# Mutating a nanobody against an Okeania DNA-binding protein

The target was a DNA-binding protein from unclassified Okeania.

Target sequence: MSRISKIQTKGKIDRQVYLKGTVESKAPFLETGAYELTDDTGSIWIFTKAELPEVGTEITIKGRISYQSIVVPELGNQDVGDFYVEEIERVEVENQNQEENEQQ

Starting nanobody, numbered sequentially: EVQLVESGGGLVQAGGSLRLSCAASGFTGSIKVMTWYRQAPGKEREWVAAIFSSGLAFYADSVKGRFTISRDNSKNTVYLQMNSLKPEDTAVYYCNVQVKRSRYYDDYYWGQGTQVTVSS

Here is the predicted structure of the unmutated complex.
């Protein structure tokens, strides 16, 4: 199980990792989408072709570390990119036993 | 009143380039992500690219390497640089903005679309 902050500081591109966290936000595109996974160390976006999990759900996933590079020649070829994760497998979905948004 | 103003569409020969713009205004929440979609005649709408407020961008496989999405946060404007255009890229291109209202609710706003026609 990898901590999110470790991926963002010491992650290796294309390495497969297991992440556990809570879904804080989601962004559907159509057949694909992204969701923000949060643990006590940080947050990271997960790109997925699977159904987006509901916000507030705690999940464990297997994913591949990816990096998006933006090299800016005007800044001496400084890379201002960011890490994200491509979801390979949704291992297990642990929901809180309360669905507060469905109460009247 | 939320407004999305798209521009930059037109007719171009295959292999050419176009730059689309979409300026967003009048919203009351934080923009989470700005997105381009397209729809060709007789086809279902498809996702093209998305860019988050952080600058993180994602692309559909069909445009990766040819299209670049970018944004100007000071103007809440998203751009789509389309290079190496193919006739298959002919479509109406739509801008979409997802605005975070709360932890559980986003609002979605759509532009009217801009036509891109790529001739062979």
């Amino acid at each position: 199980m990898s901590r999110i902050s470790k991926i963002q500081t010491k992650g290796k591109i294309d390495r497969q990792v297991y992440l556990k966290g809570t879904v804080e936000s989601k962004a559907p595109f159509l057949e694909t989408g992204a969701y923000e996974l949060t643990d006590d160390t940080g947050s990271i976006w997960i790109f997925t072709k699977a159904e987006l999990p509901e916000v507030g759900t705690e999940i464990t996933i297997k994913g591949r570390i990816s990096y998006q590079s933006i090299v800016v020649p005007e800044l001496g070829n400084q890379d201002v990119g960011d890490f994200y994760v491509e979801e390979i497998e949704r291992v297990e979905v642990e929901n809180q036993n309360q669905e507060e948004n469905e109460q009247q | 009143e939320v407004q999305l103003v798209e521009s930059g569409g037109g007719l171009v020969q295959a292999g050419g380039s176009l730059r689309l713009s979409c300026a967003a205004s009048g919203f009351t929440g934080s923009i989470k992500v700005m997105t381009w979609y397209r729809q060709a005649p007789g086809k279902e709408r498809e996702w093209v690219a998305a860019i988050f407020s952080s600058g993180l961008a994602f692309y559909a496989d069909s445009v990766k390497g040819r299209f670049t999405i970018s944004r100007d946060n000071s103007k809440n404007t998203v751009y789509l640089q389309m290079n190496s255009l193919k006739p298959e890229d002919t479509a109406v291109y739509y801008c979409n903005v997802q605005v975070k209202r709360s932890r559980y609710y986003d609002d979605y706003y759509w532009g009217q679309g801009t036509q891109v026609t790529v001739s062979s």

All structures and binding effects here were computed and would need experiments to confirm them.

## 1. p.Leu56Gln/p.Tyr108Trp

In the starting binder, Leu56 of CDR2 lay against target Trp45, Gln68 and Tyr84, while Tyr108 of CDR3 rested on target Pro28. With both mutations, predicted affinity was lower.

Trp108 still met the proline, but Gln56 lost target Gln68, as did the backbone of binder Ala57. A polar amide may suit this largely aromatic patch less well than leucine, although neither mutation was tested alone.

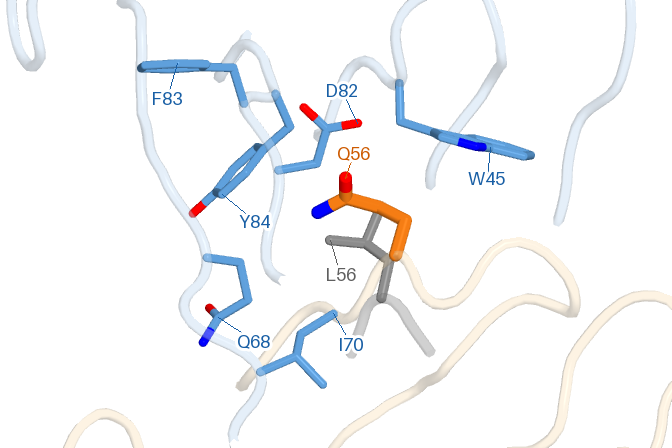
The p.Leu56Gln site with target Trp45, Gln68 and Tyr84, showing the old side chain in gray, the new in orange and target residues in blue. Dashes in these pictures mark polar contacts in a single prediction; only those that persist from model to model count as bonds in the text.

## 2. p.Lys32Leu

Binder Lys32, in CDR1, formed hydrogen bonds with target Ser25 and the backbone of target Lys26. The leucine variant was predicted to bind more tightly and became the best design so far.

Leu32 traded those bonds for contact with target Trp45, while binder Gln98 and Lys100 gained hydrogen bonds to the target backbone at Lys26 and Glu24, respectively. Covering the indole with a hydrophobic side chain probably helped, with CDR3 taking over the polar contacts.

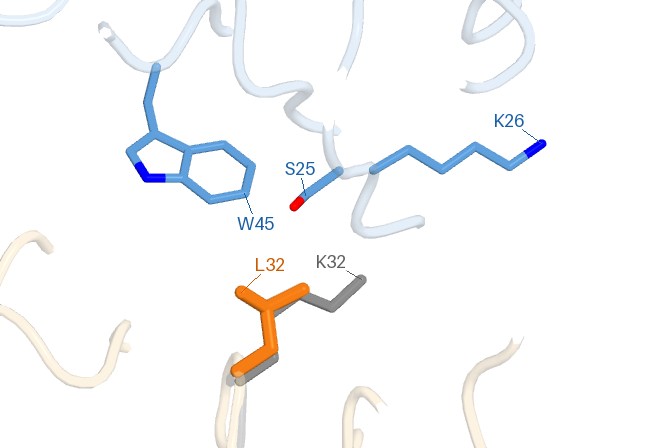
The p.Lys32Leu site with target Ser25, Lys26 and Trp45.

## 3. p.Phe58Glu/p.Val99Ile

Phe58 of CDR2 sat among target Phe29, Phe47 and Tyr84, whereas Val99 of CDR3 had no stable target contact. The modelled interface deteriorated.

Glu58 kept only target Phe47, and Ile99 remained unengaged. Placing a charge among aromatic rings was the likelier cost.

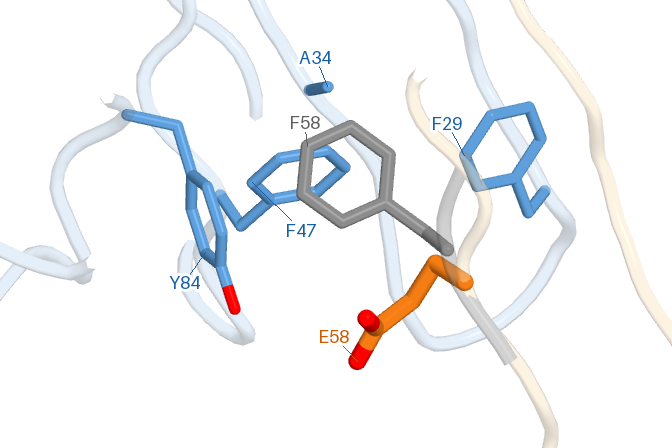
The p.Phe58Glu site with target Phe29, Phe47 and Tyr84.

## 4. p.Phe52Ile/p.Leu56Phe

In CDR2, Phe52 touched target Ala27, Phe29, Ala34 and Trp45, and binder Leu56 touched target Trp45, Gln68 and Tyr84. Predicted affinity was about the same, and the pair was not kept.

Ile52 retained only target Trp45, while Phe56 additionally reached target Asp82 and Phe83. A loss may have offset a gain, or both hydrophobic replacements may have been neutral.

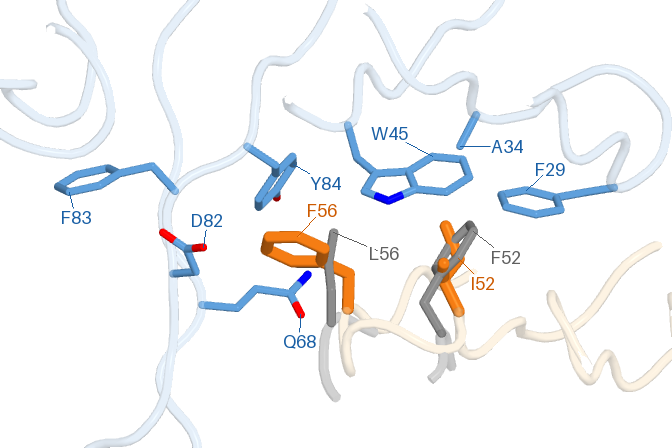
The p.Phe52Ile/p.Leu56Phe sites with target Phe29, Trp45, Asp82, Phe83 and Tyr84.

## 5. p.Leu32Gly/p.Asp106Tyr

Binder Leu32 leaned on target Trp45, and Asp106 of CDR3 only grazed target Lys26. This variant was predicted to bind far more weakly.

Gly32 made no lasting contact, Tyr106 merely brushed target Ser25, and binder Tyr37 and Ala57 lost hydrogen bonds. Glycine plausibly uncovered the tryptophan and loosened CDR1, though the tyrosine may have contributed.

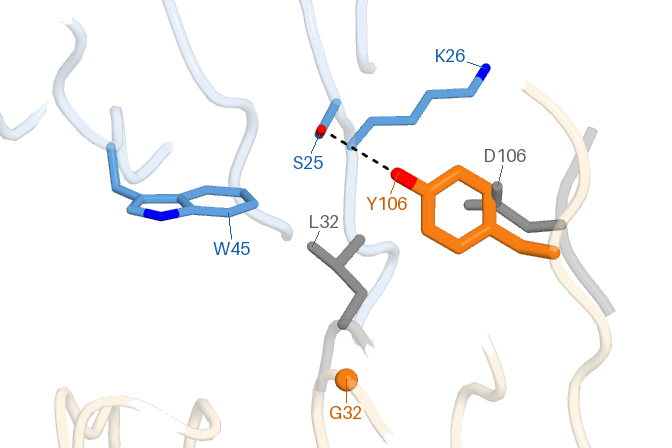
The p.Leu32Gly/p.Asp106Tyr sites with target Ser25, Lys26 and Trp45.

## 6. p.Gln98Val

Gln98 of CDR3 hydrogen-bonded to the backbone of target Lys26 and lay against target Ala27. Valine was expected to reduce affinity greatly.

Val98 had no consistent target contact, and binder Phe58 lost target Phe29. Short and nonpolar, valine apparently could neither reach the target strand nor replace the hydrogen bond.

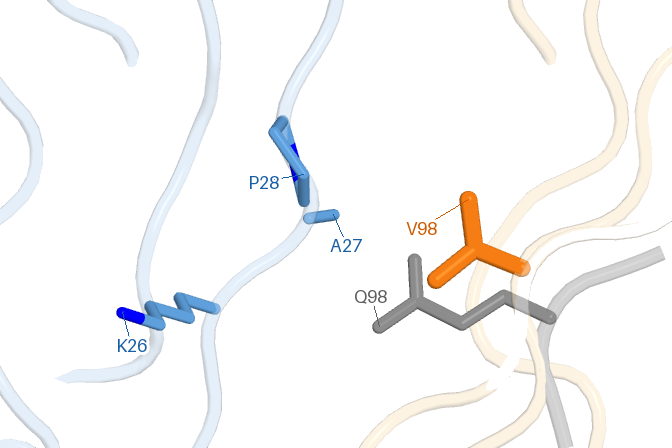
The p.Gln98Val site with target Lys26, Ala27 and Pro28.

## 7. p.Phe58Glu/p.Tyr108Phe

Binder Phe58 contacted target Phe29, Phe47 and Tyr84, and binder Tyr108 covered target Pro28. Together, the mutations were predicted to be harmful.

Phe108 preserved the proline contact, while Glu58 again held only target Phe47. The same loss with a different partner mutation strengthened the inference that glutamate was responsible.

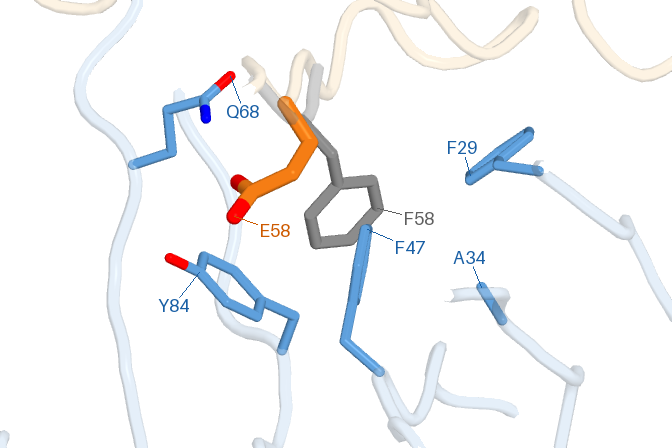
The p.Phe58Glu site with target Phe29, Ala34, Phe47 and Tyr84.

## 8. p.Val33Tyr/p.Gly55Asp

Val33 of CDR1 lightly touched target Ala27 and Phe29, and Gly55 of CDR2 skimmed target Gln68 and Ile70. The modelled interface deteriorated sharply.

Tyr33 settled against target Ala27 and Phe29, but binder Leu32, Phe52 and Gln98 lost target Trp45, Ala34 and Ala27, respectively. Asp55 hardly reached target Ile70. The ring may have crowded its neighbours, or aspartate may have strained a turn suited to glycine.

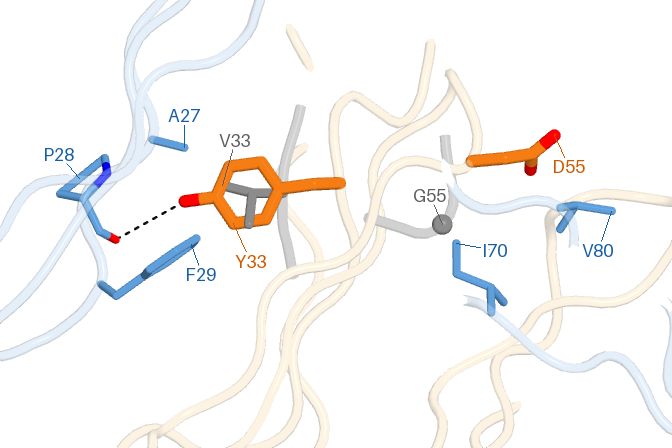
The p.Val33Tyr/p.Gly55Asp sites with target Ala27, Phe29 and Ile70.

## 9. p.Phe58Lys/p.Tyr105Asp

Binder Phe58 occupied the target's Phe29, Phe47 and Tyr84 cluster, while Tyr105 of CDR3 had no persistent target contact. Predicted affinity was much lower.

The variant could not be placed reliably on the target, so its contacts were unknown. A charge in the aromatic cluster was again a plausible cause, but the CDR3 mutation could not be excluded.

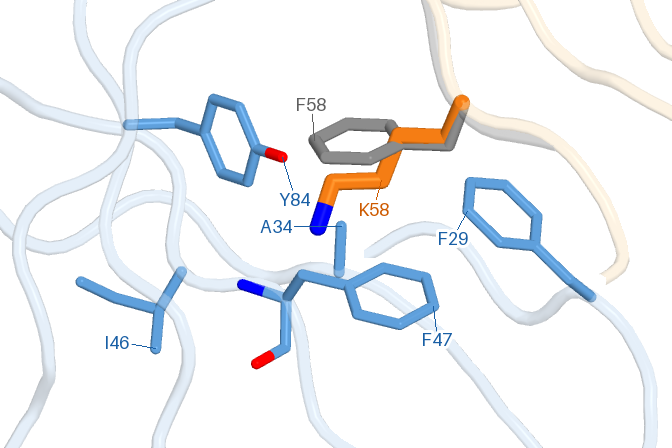
The p.Phe58Lys site, laid onto the earlier design's pose, with target Phe29, Phe47 and Tyr84.

## 10. p.Tyr104His

Tyr104 of CDR3 rested against target Val55. Histidine was predicted to be harmless, but was not carried forward.

His104 made the same contact, suggesting that a smaller, more polar ring sufficed here.

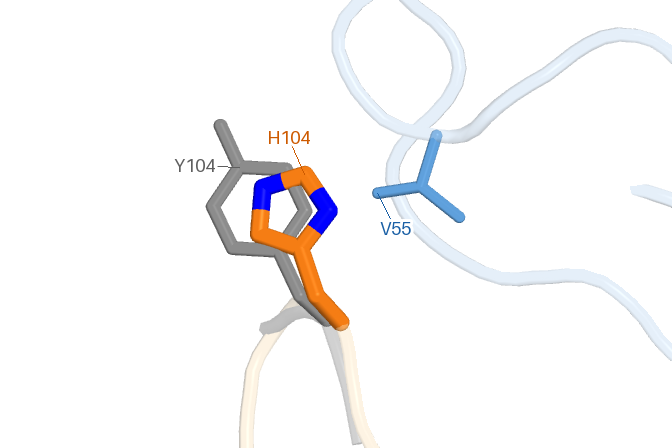
The p.Tyr104His site with target Val55.

## 11. p.Tyr108Val

The ring of binder Tyr108 lay on target Pro28. Shortening it to valine left predicted affinity essentially unchanged, and tyrosine stayed.

Val108 no longer engaged the target, so the proline contact probably contributed little.

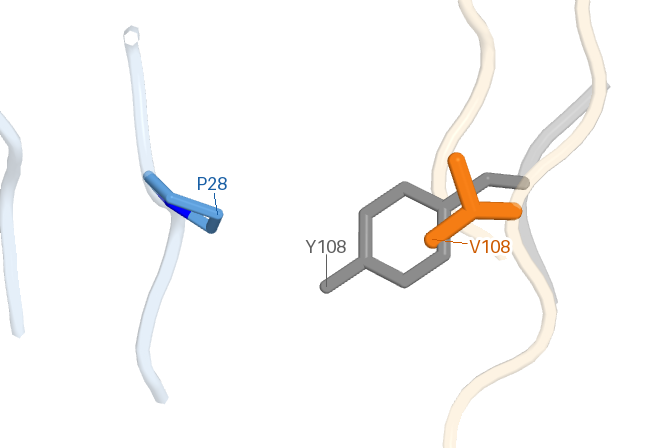
The p.Tyr108Val site with target Pro28.

## 12. p.Phe58Ile

Binder Phe58 nestled against target Phe29, Phe47 and Tyr84. With isoleucine, the modelled interface neither improved nor deteriorated appreciably, and phenylalanine was retained.

Ile58 kept the same partners, although binder Leu56 and Ala57 lost target Gln68. Set beside the charged replacements, this suggested that the position needed hydrophobic bulk more than an aromatic ring.

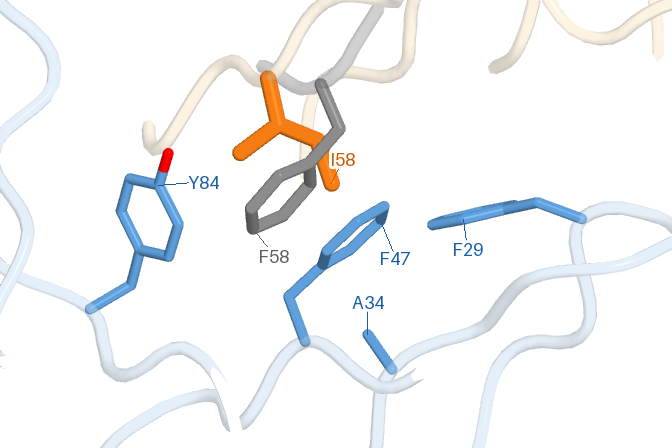
The p.Phe58Ile site with target Phe29, Phe47 and Tyr84.

## 13. p.Gln98Tyr

Binder Gln98 bonded to the target backbone at Lys26 and touched the adjacent Ala27. Tyrosine was predicted to be very harmful.

Tyr98 preserved the hydrogen bond and lay along target Lys26, Ala27 and Pro28, so the contacts did not explain the result. Perhaps the rigid ring fitted only at the cost of strain.

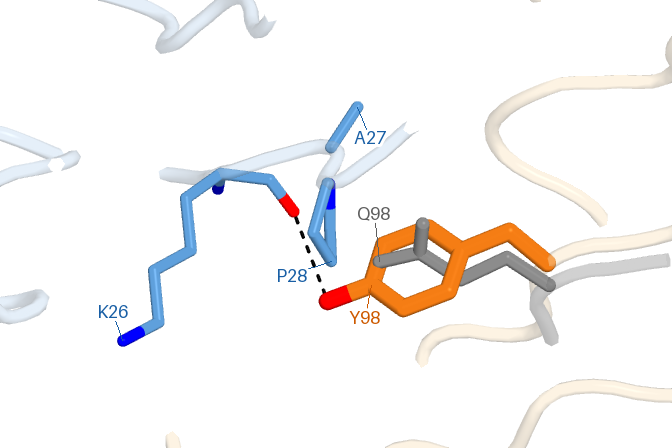
The p.Gln98Tyr site with target Lys26, Ala27 and Pro28.

## 14. p.Phe52Trp/p.Gln98Tyr

Binder Phe52 met target Ala27, Phe29, Ala34 and Trp45, while binder Gln98 engaged target Lys26 and Ala27. Enlarging both was expected to reduce affinity severely.

No dependable binding pose emerged. Tyr98 alone had already brought a large predicted loss, so the tryptophan could not be judged.

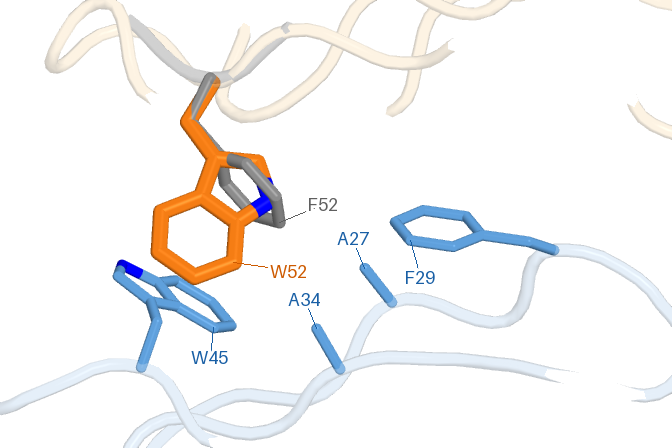
The p.Phe52Trp site, laid onto the earlier design's pose, with target Ala27, Phe29, Ala34 and Trp45.

## 15. p.Phe52Leu/p.Ala57Thr

Binder Phe52 spanned target Ala27, Phe29, Ala34 and Trp45, and Ala57, also in CDR2, hydrogen-bonded through its backbone to target Gln68. Predicted affinity was higher, and this variant, still carrying Leu32, became the best design so far.

Leu52 touched only target Trp45. Thr57 kept the backbone bond and added a side-chain bond to target Gln68, while framework Tyr37 regained its starting bond to the backbone of target Phe29. The new hydroxyl offered a likely explanation, but the smaller leucine may also have eased the fit, and neither mutation was isolated.

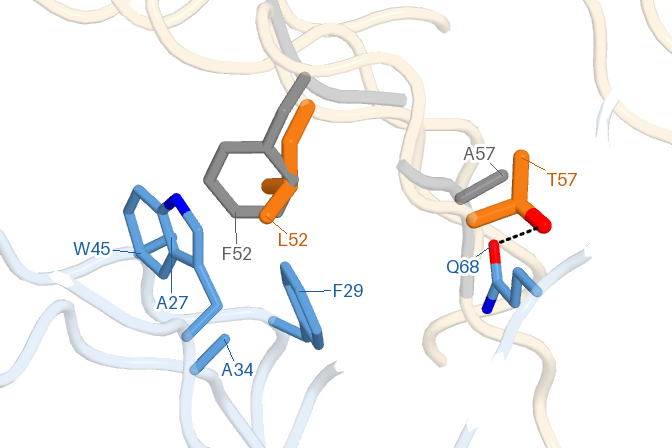
The p.Phe52Leu/p.Ala57Thr sites with target Phe29, Trp45 and Gln68.

## 16. p.Leu56Gly

Binder Leu56 still covered target Trp45, Gln68 and Tyr84. The glycine variant was predicted to bind more weakly than the best design so far.

Gly56 lost those contacts. Since phenylalanine had appeared in a neutral variant and glutamine in a poorer one, the patch seemed to favor a sizeable hydrophobic side chain.

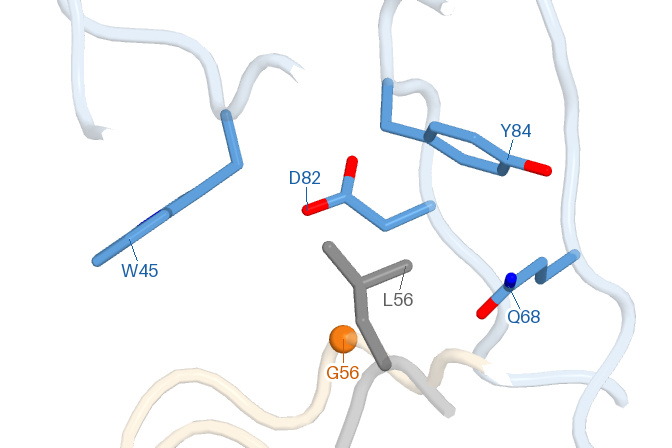
The p.Leu56Gly site with target Trp45, Gln68 and Tyr84.

## 17. p.Gln98Lys

Binder Gln98 now held the target only through its hydrogen bond to the Lys26 backbone. With lysine, the modelled interface deteriorated.

Lys98 kept that bond and reached target Pro28, while binder Tyr37 lost target Leu30. The bond alone was apparently insufficient, and the added length or charge may have been costly.

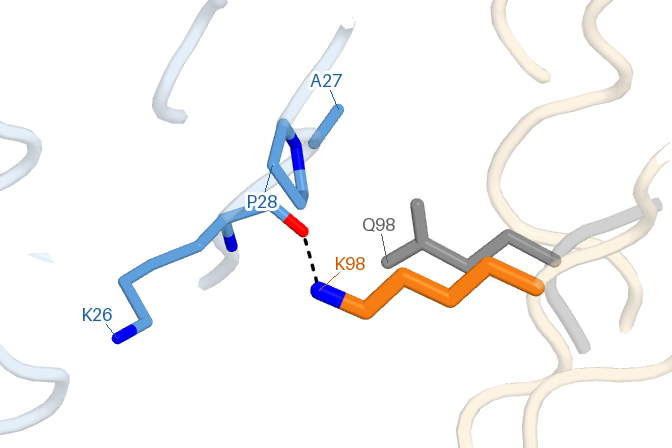
The p.Gln98Lys site with target Lys26, Ala27 and Pro28.

## 18. p.Leu52Ile/p.Gln98Arg

Binder Leu52 touched target Trp45, and binder Gln98 bonded to the backbone of target Lys26. For this pair, predicted affinity was far lower.

Ile52 added target Phe29, but Arg98 exchanged the hydrogen bond for contact with target Pro28, which binder Tyr37 and Tyr108 both lost. Arginine was the likelier cause, since Ile52 had appeared in a neutral variant and every other replacement of Gln98 had fared poorly.

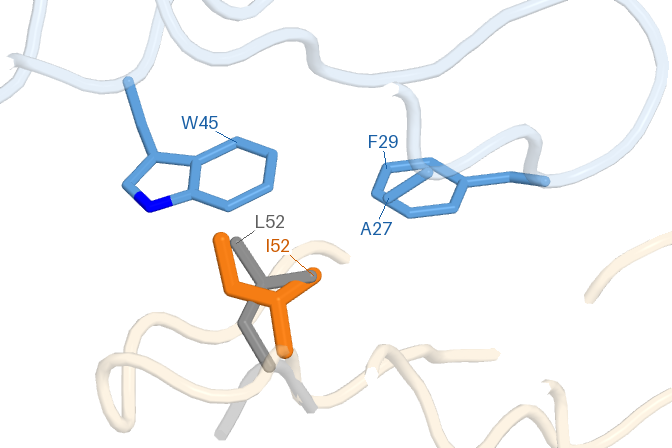
The p.Leu52Ile site with target Ala27, Phe29 and Trp45.

## The final design and what the predictions favored

The best design overall was variant 15, which carried p.Lys32Leu/p.Phe52Leu/p.Ala57Thr. Its interface was modelled with confidence, and it was predicted to bind more tightly than the starting nanobody.

Final sequence: EVQLVESGGGLVQAGGSLRLSCAASGFTGSILVMTWYRQAPGKEREWVAAILSSGLTFYADSVKGRFTISRDNSKNTVYLQMNSLKPEDTAVYYCNVQVKRSRYYDDYYWGQGTQVTVSS

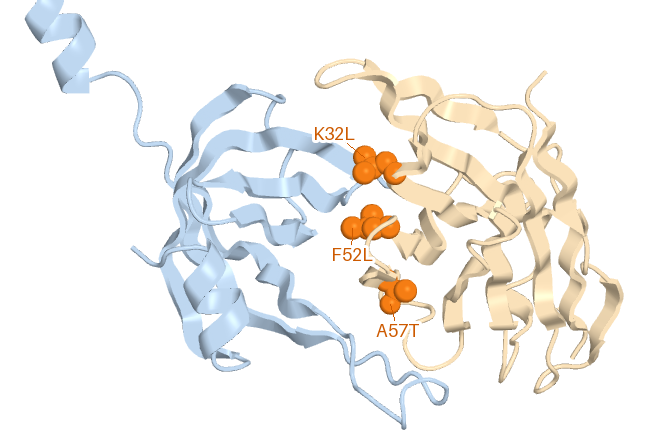
The final complex, with the target in pale blue, the binder in pale orange and side chains that differ from the start as orange spheres.

The predictions favored hydrophobic cover for the target's aromatic surface. Binder leucines 32, 52 and 56 gathered on target Trp45, and phenylalanine or isoleucine at binder position 58 met target Phe29, Phe47 and Tyr84. Framework Tyr37, Trp47 and Ala50, never mutated, also surrounded target Phe29.

Around this core, they favored neutral hydrogen-bonding side chains: above all glutamine at binder position 98 for the target's Lys26 backbone, and threonine at 57, introduced together with Leu52, for target Gln68. Binder Lys100 and Arg103 made polar contacts with target Glu24 but went untested, while binder positions 104 and 108 tolerated smaller residues.

The predictions argued against replacing binder Gln98 or stripping the side chain from position 56. Less directly, through paired mutations, they disfavored charge at binder position 58, glutamine at 56, glycine at 32, and tyrosine at 33 combined with aspartate at 55.